The target is a cupin type-2 domain-containing protein.

Target sequence: MIVKKVAEEPLYENPHGVEAVNLYSHPNAVIIRLTLKPGESLRRHETPTDVAFYVLEGKGVVLIGDEKKEVEKDTLIESPADIVHCWYNESNEILRVLVIKAPKPTKPSNFLEPRKQ

Starting minibinder sequence: STMDILRNFTDEELNELIAITERQMKEVEKLMKISAKTGDAESPELSYPKLEYRYYKLHRLKDKAYRVLDEHAAAQQ

Computed backbone of the complex, before any changes:
Amino acid sequence: MIVKKVAEEPLYENPHGVEAVNLYSHPNAVIIRLTLKPGESLRRHETPTDVAFYVLEGKGVVLIGDEKKEVEKDTLIESPADIVHCWYNESNEILRVLVIKAPKPTKPSNFLEPRKQ
Amino acid sequence: STMDILRNFTDEELNELIAITERQMKEVEKLMKISAKTGDAESPELSYPKLEYRYYKLHRLKDKAYRVLDEHAAAQQ
Repeated sequence: MIVKKVAEEPLYENPHGVEAVNLYSHPNAVIIRLTLKPGESLRRHETPTDVAFYVLEGKGVVLIGDEKKEVEKDTLIESPADIVHCWYNESNEILRVLVIKAPKPTKPSNFLEPRKQ
Repeated sequence: STMDILRNFTDEELNELIAITERQMKEVEKLMKISAKTGDAESPELSYPKLEYRYYKLHRLKDKAYRVLDEHAAAQQ
């Protein structure tokens, strides 16, 4: 049995500049917990594998392709491979999202220029 | 800033930096294919988060070098 407590796992630097913990990494999947402080965002990017997001805490705005939706705790969002996506925490509380990539990517994600406001 | 530092490089130096970064980016791609076949605990030096961030940093450096080359070309017009 392998048990991981998030508090005991190291933080990793990442392209989004947010708190990230790698919880599971095997050929079948990668599972990461992201924490976005109020006002933080995940940069626009495309992942070369299918991704599922699960909101653990808080609420956020997710953009997948041309679709935009506010989502809250206990919500699963599917983000197909090679579709641009990003997240915004427009709230005054933390947003925590579980990121599941299946299978483990064989090539890097493609990061796009920030969208102009 | 990194851009200010790069602006002091010659076009030849910038092109060499781009060539080096592209070779390193290809090496990271090879390592990611290897990493995809194992768990990160089995190969900590090949961990998915570290490889992804390394690739990202190299890609940004290459883009900045190209941007300075573009600035140099425009200044010669």

All structures and binding effects described here come from computation, and none is a laboratory measurement.

Q: In the binder's third helix, Tyr53 lies against the target's Glu13, Asn14 and Pro15. What does Tyr53Met do?

A: Predicted binding is about the same, and the starting design remains the running best. Methionine covers the same loop, which suggests that an aromatic ring is not essential here. Binder Lys57 also gains a salt bridge to target Glu13, and binder Glu52 a hydrogen bond to the backbone of target Ser109.

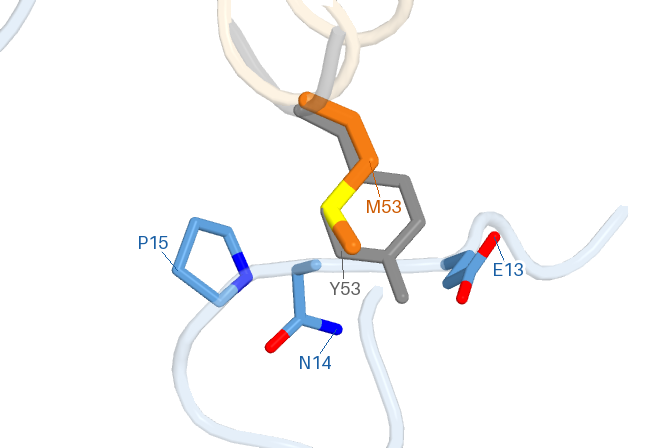
Tyr53Met beside target Glu13, Asn14 and Pro15, with the old side chain gray, the new one orange and target residues blue. These views use one predicted model apiece and draw its polar contacts as dashes; a bond that most other predictions lack is treated as absent in the text.

Q: Binder loop residue Thr38 hydrogen-bonds through its backbone to target Lys104. How does Thr38Phe fare?

A: It scores level with the running best and is not kept. Phenylalanine makes the same bond, and a backbone contact probably depends little on the side chain.

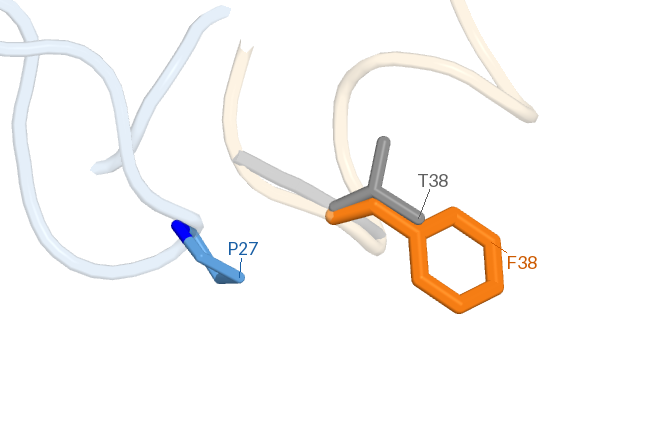
Thr38Phe near target Pro27.

Q: What about Lys33Asn/Asp40Trp/Tyr56Ile? In the binder's second helix, Lys33 grazes target Thr106. Its loop residue Asp40 hydrogen-bonds to target Asn22 and Ser25 and forms a salt bridge with Lys104. In its third helix, Tyr56 rests against target Pro15, Arg43 and Phe111, hydrogen-bonding to the arginine.

A: This variant is predicted to diminish binding greatly, and it cannot be placed reliably on the target. Losing the aspartate's polar network and the tyrosine's broad ring could both matter, but their effects cannot be separated.

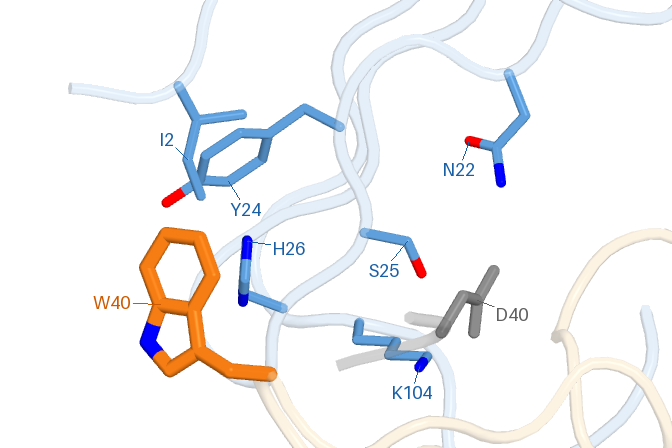
Asp40Trp laid onto the earlier design's pose, near target Asn22, Ser25 and Lys104.

Q: Binder Ala36, in the second helix, touches target Thr106. In the third, Tyr48 sits against target Val30, Lys101 and Pro105 and hydrogen-bonds to that lysine, while binder Lys50 meets target Tyr12. What follows from Ala36Gly/Tyr48Phe/Lys50Met?

A: The variant scores below the running best, and its bound position is uncertain. Phenylalanine lacks the hydrogen-bonding hydroxyl and glycine may loosen the helix, though no single mutation can be blamed.

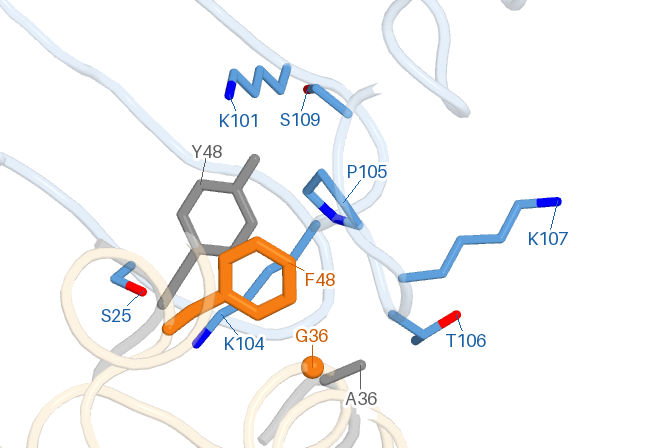
Tyr48Phe and Ala36Gly with target residues including Lys101, Pro105 and Thr106.

Q: Lys37, in the binder's second helix, only brushes target Pro27. What is the effect of Lys37Trp?

A: It is predicted to diminish binding. The large ring makes no more contact with the proline than lysine does, so the contacts leave the decline unexplained.

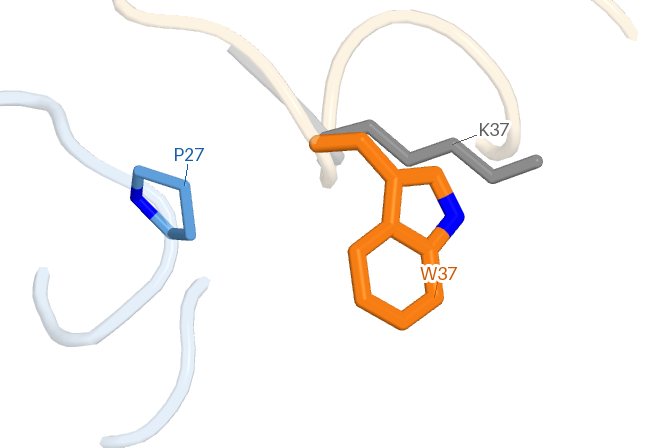
Lys37Trp beside target Pro27.

Q: Tyr48Thr/Tyr53Glu/Tyr56Asn replaces three tyrosines of the binder's third helix. They cover, respectively, the target's patch around Lys101, its Glu13 to Pro15 loop, and its Pro15, Arg43 and Phe111. What happens?

A: The variant falls far below the running best, with no dependable bound arrangement. Smaller polar side chains probably remove too much packing surface at once.

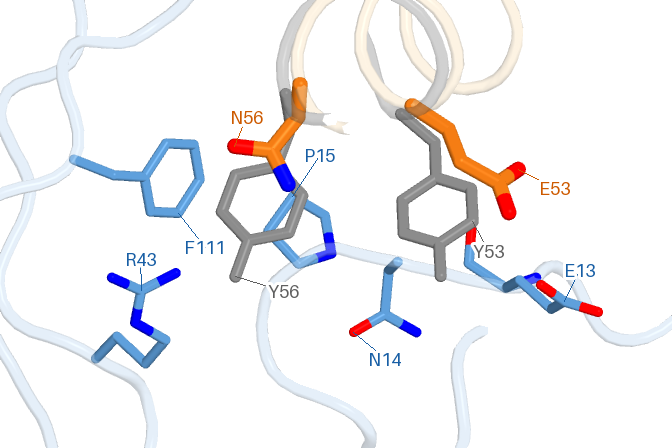
Tyr56Asn and Tyr53Glu laid onto the earlier design's pose, with target Glu13, Asn14, Pro15, Arg43 and Phe111.

Q: Binder Glu52, in the third helix, forms a salt bridge with target Lys101 and a hydrogen bond with Ser109. Binder Ala36 touches target Thr106, and binder Asp40 engages target Asn22, Ser25 and Lys104. How does Ala36Glu/Asp40Leu/Glu52Ile compare?

A: It is predicted to diminish binding sharply, and no trustworthy pose emerges. A plausible cause is that two target lysines lose their acidic partners, although crowding at binder position 36 could contribute.

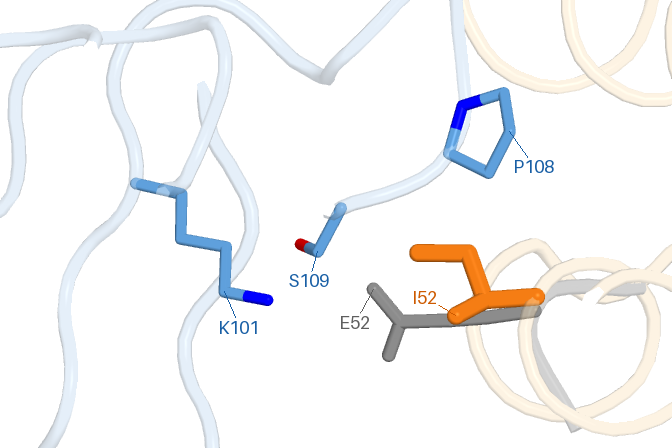
Glu52Ile laid onto the earlier design's pose, near target Lys101, Pro108 and Ser109.

Q: Farther along the binder's third helix, Arg67 has no lasting contact with the target. Does Arg67Asp matter?

A: Predicted binding hardly moves, and arginine stays. Aspartate finds no steady partner either, which may be why reversing the charge does so little.

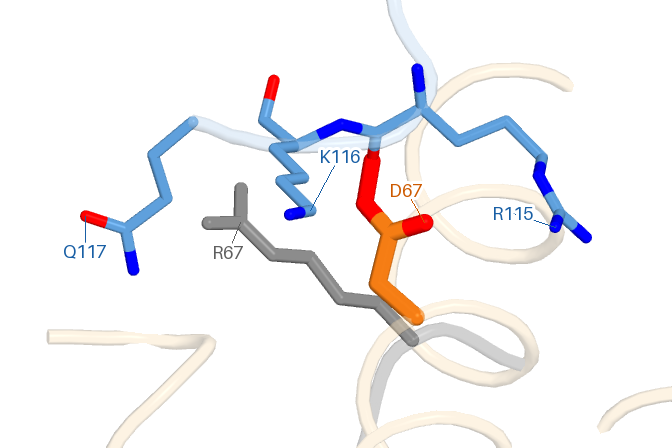
Arg67Asp with target Arg115, Lys116 and Gln117.

Q: Pro49, early in the binder's third helix, nestles against target Tyr12 and Asn22. What does Pro49Val do?

A: It is predicted to boost binding, and this variant becomes the running best. Valine keeps both contacts, and binder Tyr48 now also reaches target Lys104. Valine restores the backbone NH that proline lacks, so the helix may settle more comfortably while retaining a compact nonpolar side chain.

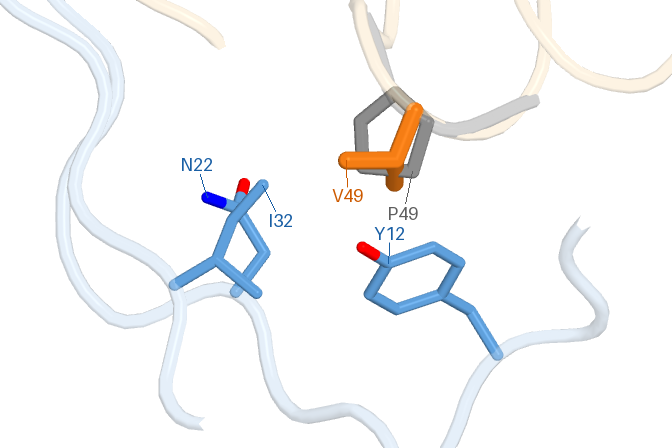
Pro49Val among target Tyr12, Asn22 and Ile32.

Q: With Val49 in place, binder Arg67 still lacks a steady target partner. How does Arg67Asp fare here?

A: It scores on a par with the running best and is set aside. The aspartate touches target Lys116 and hydrogen-bonds to its backbone, and binder Asp63 meets target Arg115. However, binder Arg60 comes close to the like charge of target Arg43, possibly offsetting those gains.

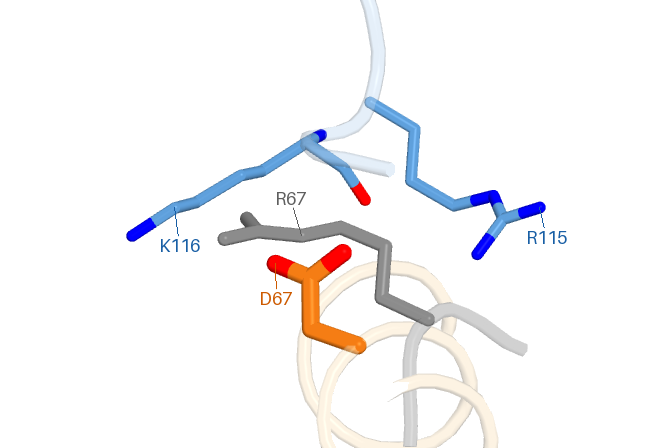
Arg67Asp beside target Arg115 and Lys116.

Q: Binder Ser1, at the chain's tip, has no stable target contact, Lys37 skims target Pro27, and binder Tyr53 covers target Glu13 to Pro15. What comes of Ser1His/Lys37Thr/Tyr53Asn?

A: Together they are predicted to diminish binding. His1 and Thr37 engage no more than their predecessors, while Asn53 keeps the loop contacts and bonds to the backbone of target Glu13. Binder Lys57 pairs with that glutamate, and binder Val49 reaches target Ile32. These gains do not explain the drop. Less nonpolar surface at position 53 might, as might losing Lys37.

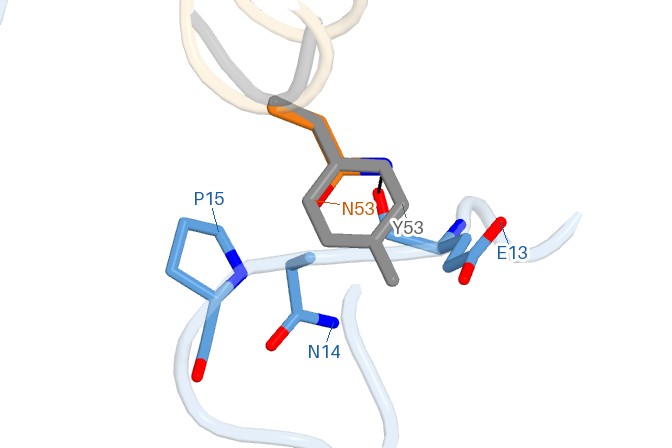
Tyr53Asn against target Glu13, Asn14 and Pro15.

Q: Gly39, in the binder's loop, makes only glancing contact with target Ser25, His26, Pro27 and Lys104. What about Gly39Val?

A: This variant scores above the running best and replaces it, carrying Val39 forward with Val49. The new side chain leans on target His26, probably filling space that glycine leaves empty. It may also restrain the loop.

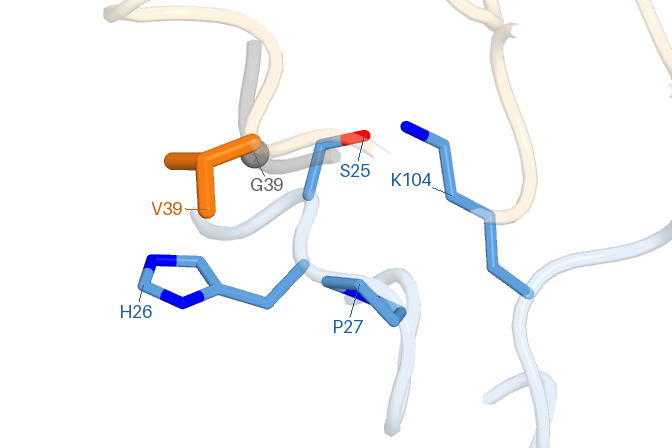
Gly39Val with target Ser25, His26, Pro27 and Lys104.

Q: In the binder with both valines, Arg67 makes no persistent target contact. What does Arg67Asp do in this setting?

A: Predicted binding is essentially unchanged, so the mutation is not kept. The aspartate likewise holds on to nothing in the target.

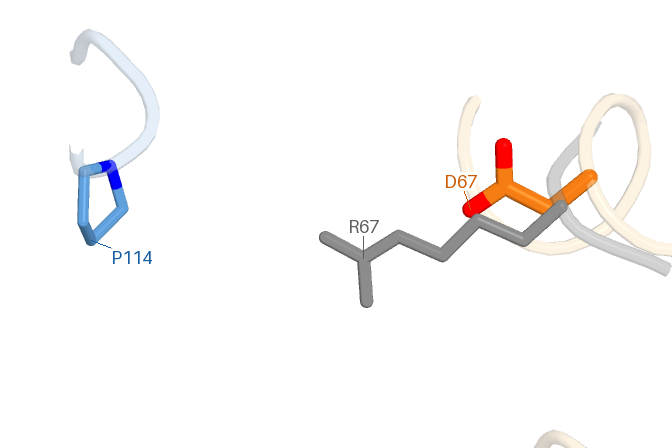
Arg67Asp near target Pro114.

Q: Binder Glu52 pairs with target Lys101 and bonds to Ser109, binder Tyr56 contacts target Pro15, Arg43 and Phe111, and binder Arg67 has no regular partner. How does Glu52Asp/Tyr56Trp/Arg67Asp compare?

A: The combination is predicted to boost binding, and all three mutations join the running best. Asp52 gives up the salt bridge but hydrogen-bonds to both the backbone and side chain of target Ser109. Trp56 lies against target Pro15 and Phe111 and loses Arg43, while Asp67 forms a salt bridge with target Arg115.

The shorter acid may fit the serine better, and the larger ring may suit the nonpolar patch. Arg67Asp alone is neutral, so the gain probably involves one or both of the other mutations, but neither is tested separately.

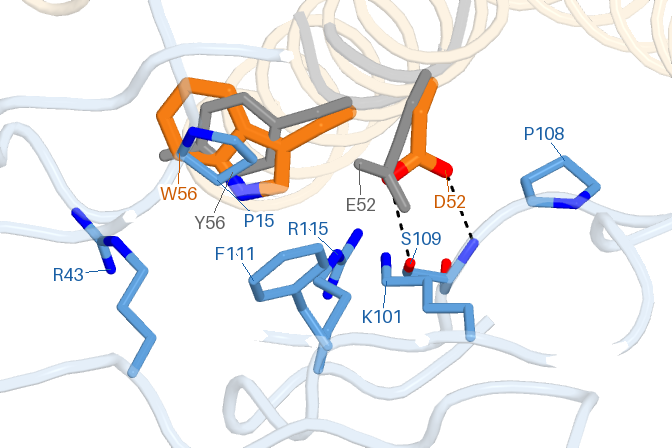
Tyr56Trp and Glu52Asp with target residues including Pro15, Arg43, Lys101, Ser109 and Phe111.

Q: Binder Lys33 grazes target Thr106, binder Ala36 sits against that threonine, and binder Tyr53 covers target Glu13 to Pro15. What results from Lys33Arg/Ala36Leu/Tyr53Gln?

A: The variant scores far below the running best and has no convincing placement on the target. Leucine may be too bulky for alanine's niche, and glutamine may cover the loop less well, but the cause is not isolated.

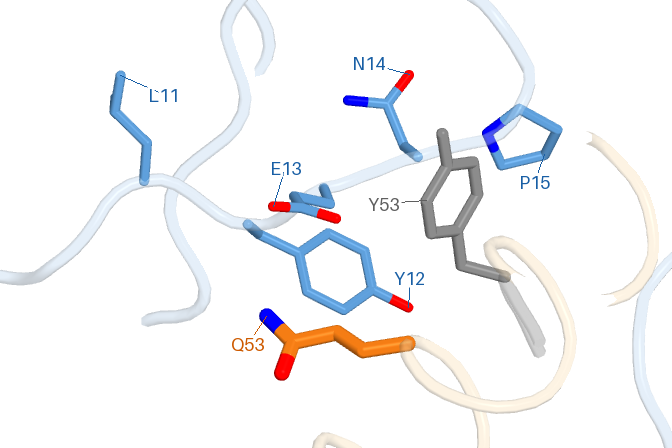
Tyr53Gln beside target Leu11 through Pro15.

Q: Ile20, in the binder's second helix, has no sustained contact with the target. What does Ile20Glu change?

A: Predicted binding stays about level, and isoleucine is retained. Glutamate also makes no steady contact, consistent with a position outside the interface.

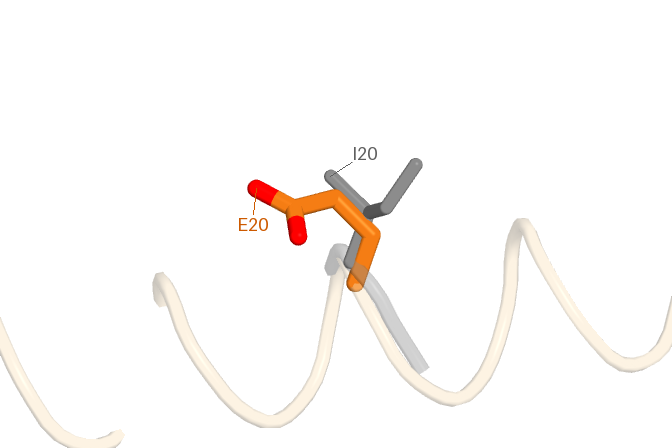
Ile20Glu, with no target residue near enough to draw.

Q: Which design is best overall?

A: The one carrying Gly39Val/Pro49Val/Glu52Asp/Tyr56Trp/Arg67Asp scores far above the start, and its interface is predicted with confidence.

Its sequence: STMDILRNFTDEELNELIAITERQMKEVEKLMKISAKTVDAESPELSYVKLDYRYWKLHRLKDKAYDVLDEHAAAQQ

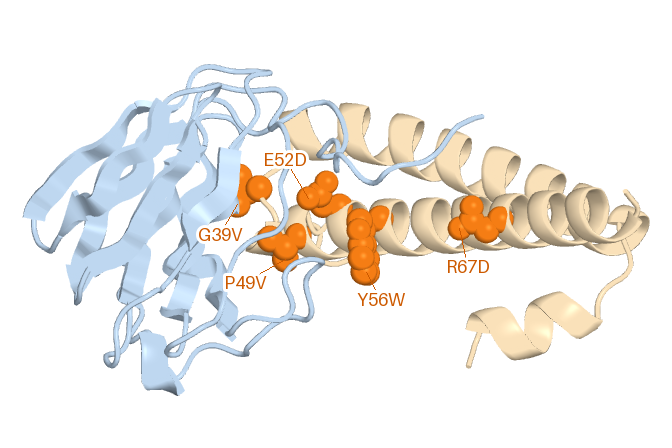
The whole final complex, with the target pale blue, the binder pale orange and side chains that differ from the start as orange spheres.

Q: What does this target want from a binder?

A: The predictions favor a third helix with broad packing surfaces: Tyr48 against target Val30, Lys101 and Pro105, tyrosine or methionine at 53 over target Glu13 to Pro15, and Trp56 against target Pro15 and Phe111. They prefer valine to proline at binder position 49, facing target Tyr12 and Asn22, and to glycine at 39, facing target His26. Binder Met32 and Tyr55 add packing on target Pro108.

The favored polar contacts join binder Asp40 to target Ser25 and Lys104, binder Ser35 and the backbone of Thr38 to that same lysine, and binder Asp52 to target Ser109. Binder Asp67 and Asp70 pair with target Arg115, though Arg67Asp alone brings no predicted gain.

The predictions disfavor tryptophan at binder position 37. On the evidence of combined mutations only, they also argue against hydrophobic replacements for the acids at 40 and 52, small or polar substitutes for the interface aromatics, and moving away from alanine at 36.